Scientist: The target is the antirestriction protein ArdA from Corynebacterium, possibly one domain of it: MFTQREAPDTVLEREPGVIVMCEHCYTVDGIDKGKFIKVSEWEEMPTAKEIHEWNGYPITNKCDTAKIFRSYGLPEGYEIEPGNVEAWTGAYDQIGYTLWPAFCRWAEEGVVIEDMDNVPDVATFEEQFCGWWPSFYEYALNLAEDTGLMEDTDPDSPLRTYFDWDSWVSDLAYDYTVTTTDAREGGVFIYRNF

The starting design is an 89-residue minibinder: SNLERLKKAVRTLRAFGMSDDEIIAFKMKSDAPYIILDEQFKEENPGATERQFEEYLSKYTKEELKEIAEEMVEEAIEEVEEEEEEEEQ

Folding the sequences together gives this model.
């Protein structure tokens, strides 16, 4: 197995979650006090009464609906709602904090296979994710070694010296999706397209 | 707008008898600062993605984010005071 770098520091600072608010108080009174709930700690949709207990704002008989106001740390283009939050929790439990940003970038970069709850399919991500690398070139050289590209050649052969690695890597890249990260350490997330 | 929503909250909380300092303290507890920032960011950047907002948040410390949101509440308080003075004339 290839040695992979850990995810960038900036992506380790956040866990995915949702803010739940009382709909009435937000829309009518402008009271924007919601409860942040981590996807990893989700059990069920809070009631408006529970939201008011958390935020201390007086409840009335019109405060009957709690809503997910926003989501954070989830892939763009995907919807979260009370009916699928548990599927998101399951995905997060499988992927984990460190690799979650790579999962999100994977889901955002193209057509992915979704599960029955319209959450990006974790098993497919795990099949396609090739790791965090300093560059695609370094990944490609490691792949060549691990798959024995030069296995049948003499290690000292002049043919190895004349092998056009740049062309080989450029051709290989067509089968991969490579994303940059925002981490100060740099590097890329690499996904196979197949 | 986000300013008009904040002004509505200020008027409501004043009707409950809160002072300006109490209103600010109320609005700066829990997740309210982040909701304020979210609404403002989307207003200033129409079409912004959730990732773009998260990148904005990452540029600042928690304390800095709360200060930015607090200034928006203070602006709403000032505007409500000005409007009430004009109504008295």
């Amino acid at each position: 197995m290839f040695t992979q770098r850990e995810a960038p520091d900036t992506v380790l600072e956040r866990e995915p979650g949702v803010i739940v608010m009382c709909e009435h108080c937000y829309t009518v009174d402008g009271i924007d006090k919601g409860k942040f709930i981590k996807v990893s700690e989700w059990e069920e949709m809070p009631t408006a009464k529970e939201i008011h207990e958390w935020n201390g704002y007086p409840i009335t008989n019109k405060c009957d609906t709690a809503k997910i106001f926003r989501s954070y740390g989830l892939p763009e283009g995907y919807e979260i709602e009370p009916g699928n939050v548990e599927a998101w929790t399951g995905a997060y439990d499988q992927i984990g904090y460190t690799l979650w940003p790579a999962f999100c970038r994977w889901a955002e970069e193209g057509v992915v296979i979704e599960d029955m709850d319209n959450v990006p399919d974790v098993a497919t991500f795990e099949e396609q994710f090739c790791g965090w690398w300093p560059s695609f070139y370094e990944y490609a050289l490691n792949l060549a070694e691990d798959t024995g590209l030069m296995e049948d050649t003499d290690p000292d052969s002049p043919l190895r010296t004349y092998f056009d690695w740049d062309s080989w890597v450029s051709d290989l890249a067509y089968d991969y999706t490579v994303t940059t990260t925002d981490a100060r350490e740099g590097g890329v997330f690499i996904y196979r397209n197949f | 707008s986000n300013l008009e929503r904040l002004k509505k909250a200020v008027r409501t909380l004043r009707a409950f008898g809160m002072s300006d300092d109490e209103i600010i303290a109320f609005k700066m507890k829990s997740d309210a600062p982040y909701i304020i920032l979210d609404e403002q960011f989307k207003e200033e950047n129409p079409g912004a993605t959730e990732r773009q907002f998260e990148e904005y948040l990452s540029k600042y410390t928690k304390e800095e984010l709360k200060e930015i949101a607090e200034e928006m509440v203070e602006e709403a308080i000032e505007e409500v005071e000005e409007e009430e003075e004009e109504e008295e004339q």

Where does it sit?

Colleague: Binder helices 1 and 2 lie against the target's D29 to K33 stretch and Y57. Helix 3 covers strands bearing the target's I19, M21, F69 and R70, and helix 4 reaches its Y72, E76 and E108. All structures and effects on binding here are computed estimates, not measurements.

Scientist: Binder K27, in helix 2, forms a salt bridge with target D32. In what direction, if any, would K27Y move predicted binding?

Colleague: Sharply downward. The variant has no reliable pose, but a neutral tyrosine cannot replace that charge pair, which probably matters.

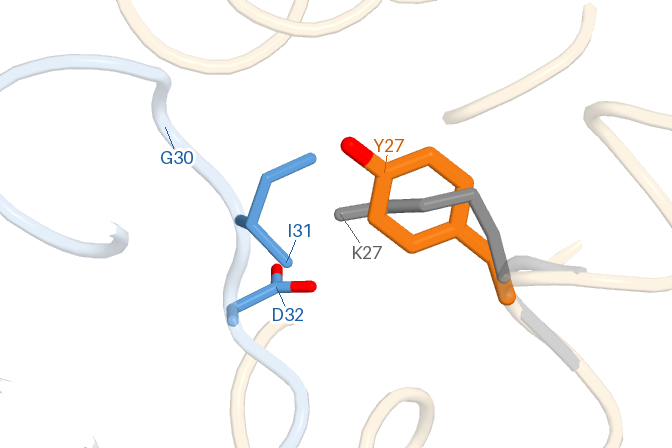
K27Y laid onto the earlier pose, with the old side chain gray, the new one orange and target G30, I31 and D32 blue. Only one of the repeated predictions is pictured each time, with dashes for its possible hydrogen bonds; the text goes by what most predictions agree on, which may be fewer bonds.

Scientist: Binder D38, in helix 3, pairs with target R70 and hydrogen-bonds to Y72. How's modelled binding affected by D38N?

Colleague: Very negatively, and the binder's placement becomes uncertain. Asparagine keeps the size but drops the charge, so the attraction to R70 looks important.

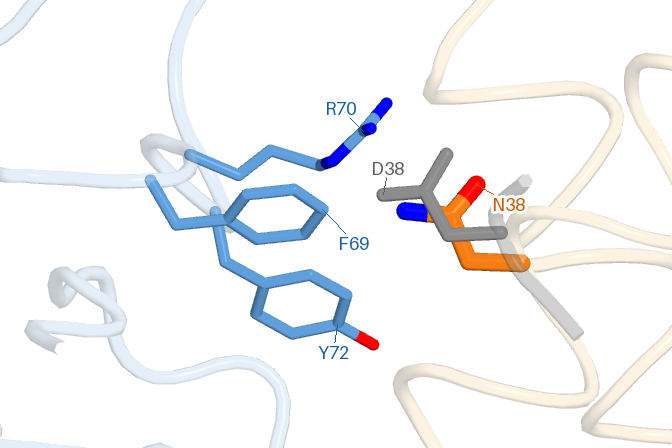
D38N beside target F69, R70 and Y72.

Scientist: Binder I36, in helix 3, only grazes target D32. I claim I36Y and the best design so far are predicted to bind about equally. True or false?

Colleague: False; the variant fares far worse. No dependable pose emerges, though the ring may simply be too bulky there.

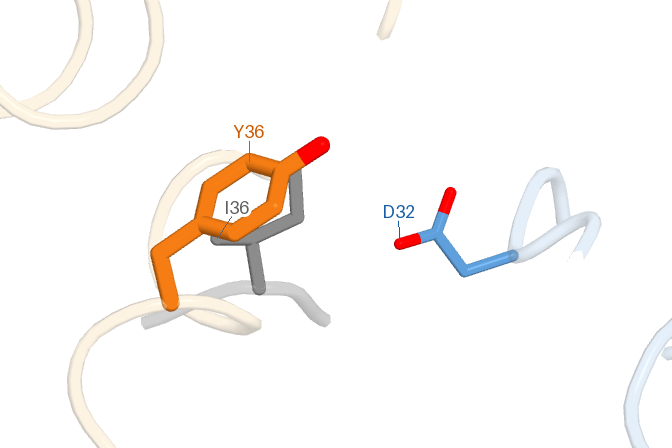
I36Y laid onto the earlier pose, near target D32.

Scientist: Binder L57, in helix 4, rests against target R14. Which way would L57E move expected binding?

Colleague: Downward. Glutamate could in principle pair with arginine, but no trustworthy pose supports that. Leucine's nonpolar packing may be worth more.

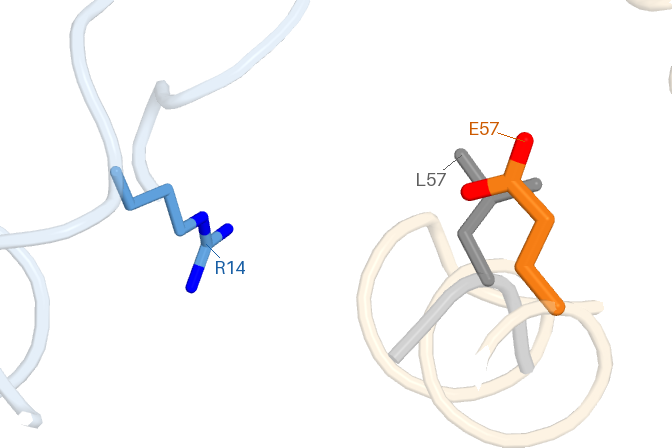
L57E beside target R14.

Scientist: Binder A9, in helix 1, lightly brushes target D29, G30 and I31. How's predicted binding affected by A9G?

Colleague: Positively, so A9G is carried forward. Glycine's own contacts remain faint, but binder K8 now meets target G30, and binder T12 bonds to the backbone of target D29 and contacts I31, which binder F26 leaves. Removing the methyl perhaps lets the helix settle closer.

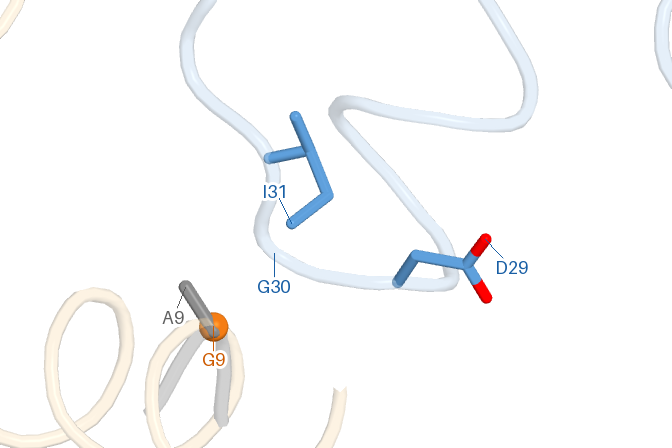
A9G beside target D29, G30 and I31.

Scientist: Binder R51, in helix 4, bridges to target E108 and D182 while lying against the like-charged R105. R51Y leaves modelled binding about equal to the best design so far: true or false?

Colleague: False; it is far worse, with no credible pose. Losing both salt bridges while accommodating a large ring is a plausible cause.

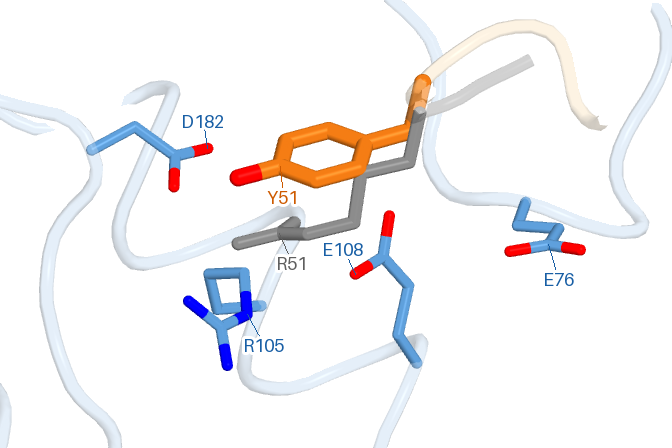
R51Y laid onto the earlier pose, near target E76, R105, E108 and D182.

Scientist: Binder K8, in helix 1, lies along target D29 and G30. Where would K8I move predicted binding?

Colleague: Steeply downward. Isoleucine only skims target V28, D29 and G30, and binder L57 loses touch with target L12. A long, positive side chain probably suits this acidic spot better than a short, branched one.

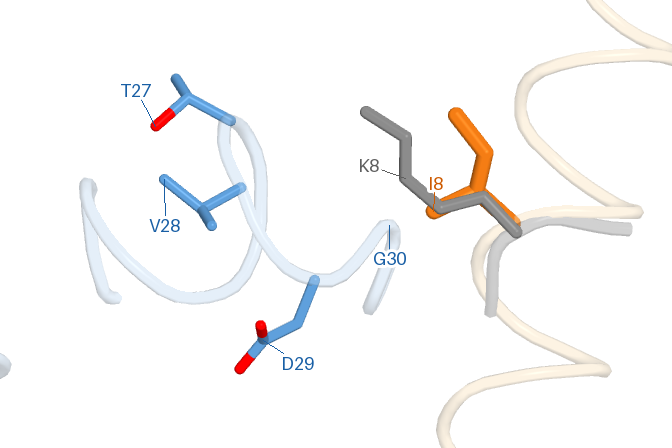
K8I beside target T27, V28, D29 and G30.

Scientist: Binder R51 still has its salt bridges to target E108 and D182. How's expected binding affected by R51Q?

Colleague: Negatively. Glutamine rests against target E76 and makes neither bridge. Being polar and flexible is apparently not enough here.

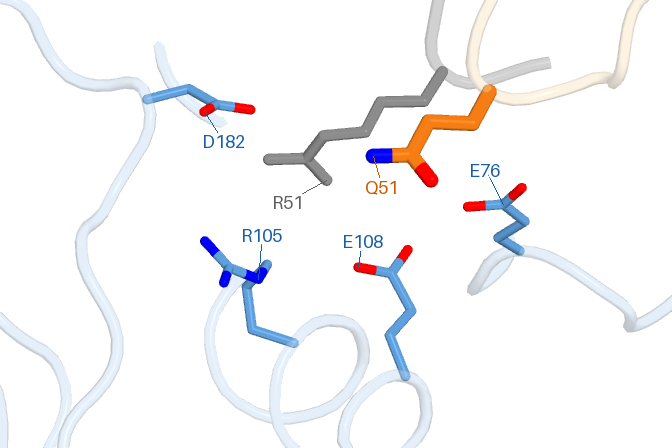
R51Q beside target E76, R105, E108 and D182.

Scientist: Binder S30, in the loop before helix 3, hardly reaches target K33. My claim is that S30N matches the best design so far in predicted binding. True or false?

Colleague: False; the variant does better, and S30N joins A9G. Asparagine hydrogen-bonds to the backbone of target R5 and A7 and nestles against A7 and W54. Binder F16 and M18 also pick up target F2, though some packing on target I31 and Y57 goes. The longer amide may help engage the target's N-terminal stretch.

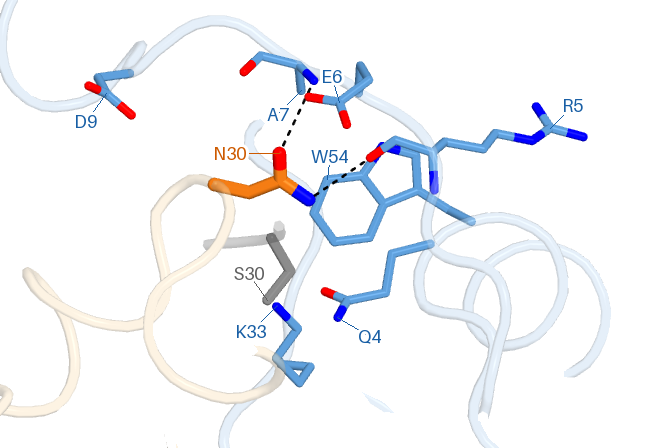
S30N beside target Q4, R5, E6, A7, D9, K33 and W54.

Scientist: Binder R51 now bonds through its backbone to target E76, besides bridging to E108 and D182. In what direction, if any, would R51H move computed binding?

Colleague: It stays about level, so arginine remains. Histidine just brushes target R105 and D182. Elsewhere, binder K27 and K29 gain bonds to the target backbone, K29 loses its bridge to target E6, and binder D31 leaves the like-charged target D9. Those shifts may compensate, but lost salt bridges alone evidently cannot explain tyrosine and glutamine.

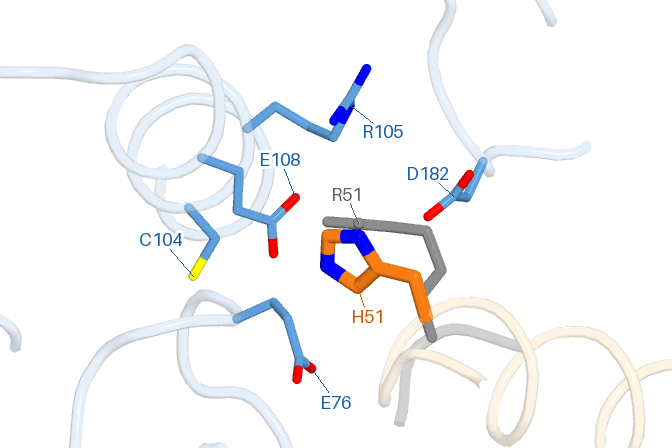
R51H beside target E76, C104, R105, E108 and D182.

Scientist: With binder D38 still bonded to target R70 and Y72, how's predicted binding affected by D38R?

Colleague: Negatively. Arginine contacts R70, positive against positive, and the bond to Y72 goes, as does binder E39's to target Y26. Both replacements suggest an acid belongs here, though the contacts don't explain why reversing the charge isn't the more damaging edit.

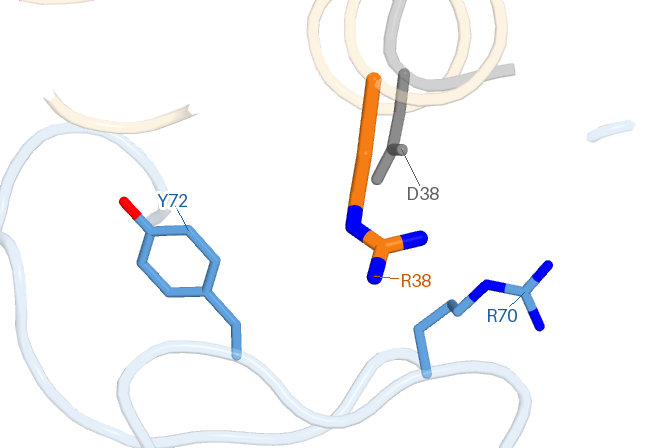
D38R beside target R70 and Y72.

Scientist: Binder F26, in helix 2, sits against target F2, Q4 and K33, with its backbone bonded to K33. F26I should bind about as well as the best design so far: true or false?

Colleague: False; it is predicted to bind far worse and cannot be placed with confidence. Isoleucine probably cannot fill the space of the broad aromatic ring.

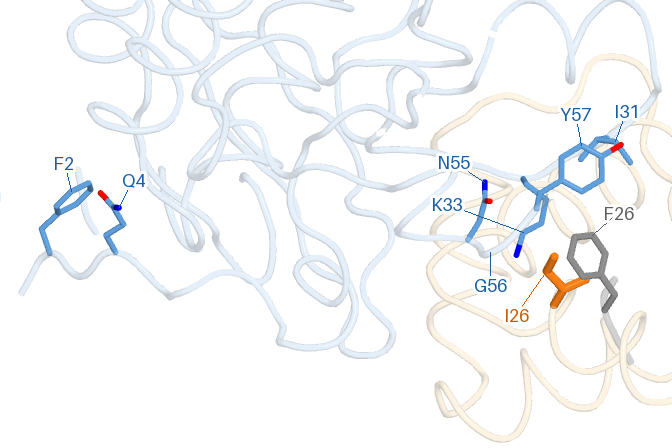
F26I beside target F2, Q4, I31, K33 and Y57.

Scientist: Binder E39, in helix 3, hydrogen-bonds to target Y26 and pairs with R70. Which way would E39Y move modelled binding?

Colleague: Far downward. Tyrosine makes only glancing contact with Y26, and binder A32 comes away from target K33. New packing on target Y57 and F36 apparently cannot offset the lost polar contacts.

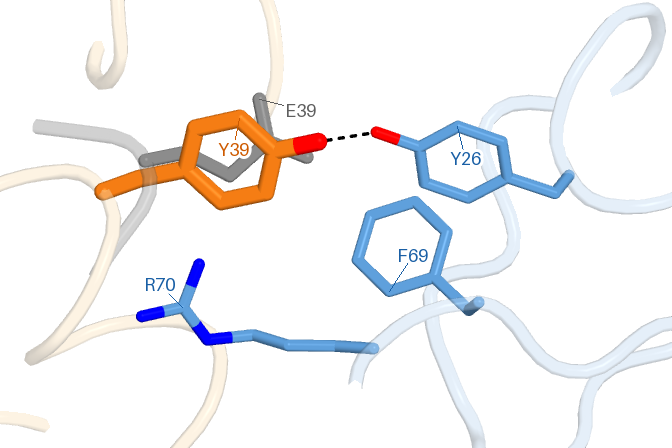
E39Y beside target Y26, F69 and R70.

Scientist: Binder T12, in helix 1, fits against target D29 and Y57 and bonds to D29's backbone. How's predicted binding affected by T12F?

Colleague: Very negatively. Phenylalanine contacts target D29 and I31, but the hydrogen bond disappears. Binder K8 loses its bond to target T27, and binder F16 leaves target Y57. The ring probably crowds a place suited to a small hydroxyl side chain.

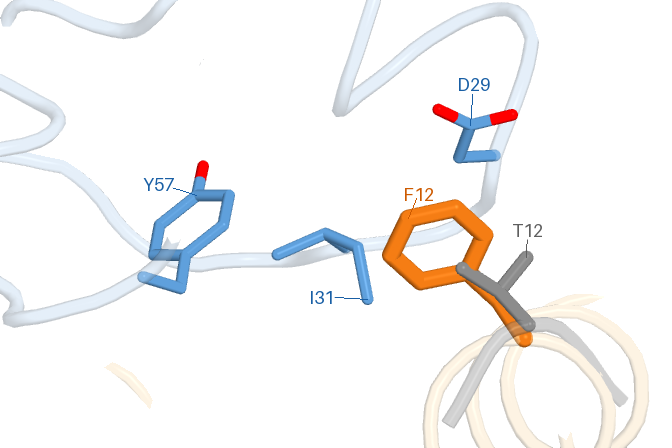
T12F beside target D29, I31 and Y57.

Scientist: Binder E50, in helix 4, bonds to the backbone of target Y72 and G73. Its own backbone bonds to target E76, whose negative charge is close by. E50N and the best design so far are expected to bind about equally: true or false?

Colleague: False; the variant comes out better, and E50N is kept. Asparagine bonds to the backbone of target S71 instead, while binder D38 gains packing on target F69 and binder E54 on target Y72. Relief of repulsion from E76 may outweigh the losses, which include binder E39's bridge to target R70.

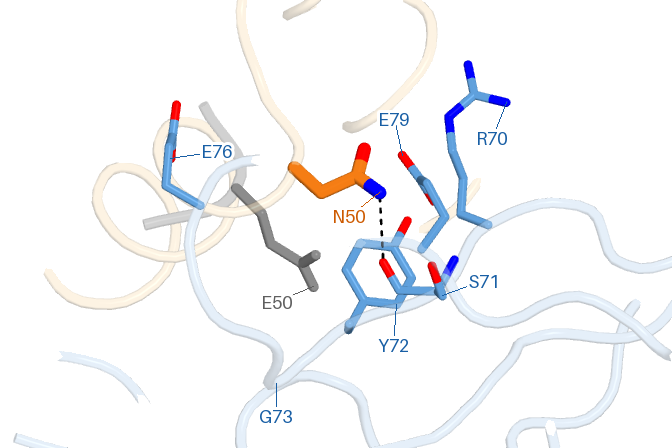
E50N beside target R70, S71, Y72, G73, E76 and E79.

Scientist: Binder I36 now presses against target D32. In what direction would I36N move predicted binding?

Colleague: Downward. Asparagine scarcely reaches D32. Together with I36Y, that suggests a need for a medium-sized nonpolar side chain.

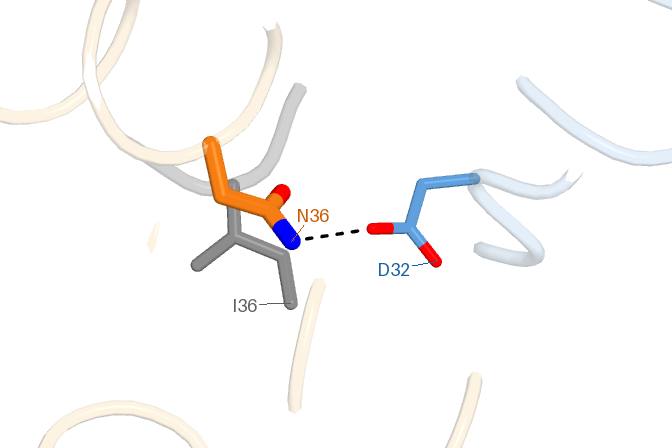
I36N beside target D32.

Scientist: Which design is best overall?

Colleague: The one carrying A9G, S30N and E50N, which is predicted to bind far better than the start and has a confidently modelled interface: SNLERLKKGVRTLRAFGMSDDEIIAFKMKNDAPYIILDEQFKEENPGATNRQFEEYLSKYTKEELKEIAEEMVEEAIEEVEEEEEEEEQ

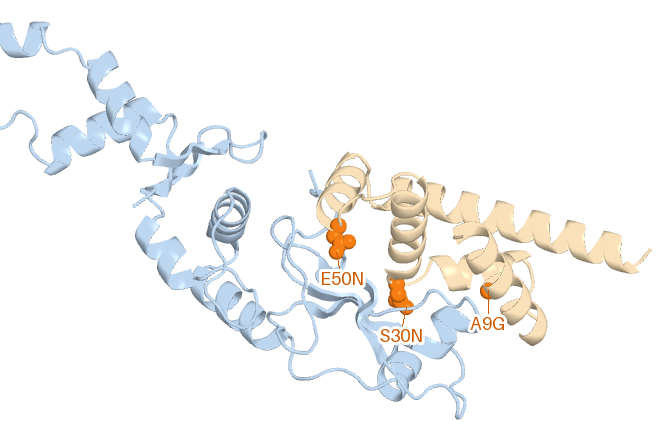
The final complex, with the target pale blue, the binder pale orange and the side chains that differ from the start as orange spheres.

Scientist: So what does this target want from a binder?

Colleague: The predictions favor matched charges: lysines at binder positions 8 and 27 facing target D29 and D32, and aspartate at 38 facing target R70 and Y72. They favor glutamate at 39, whose bond to target Y26 survives in the final design although its salt bridge does not. For packing, they favor an aromatic ring at binder position 26 and aliphatic side chains at 36 and 57. Binder I35 covers the target's I19, M21 and F69, though no variant tests it.

Where helix 1 meets the target, they favor small residues, glycine at 9 and threonine at 12. Asparagine is preferred at binder positions 50 and 30, although N30's contacts do not persist in the final model, so its role is uncertain. Position 51 accepts arginine or histidine. The predictions argue against bulky rings at binder positions 12, 36 and 39, tyrosine or glutamine at 51, an acid at 50 or 57, and giving up the charges at 8, 27 and 38.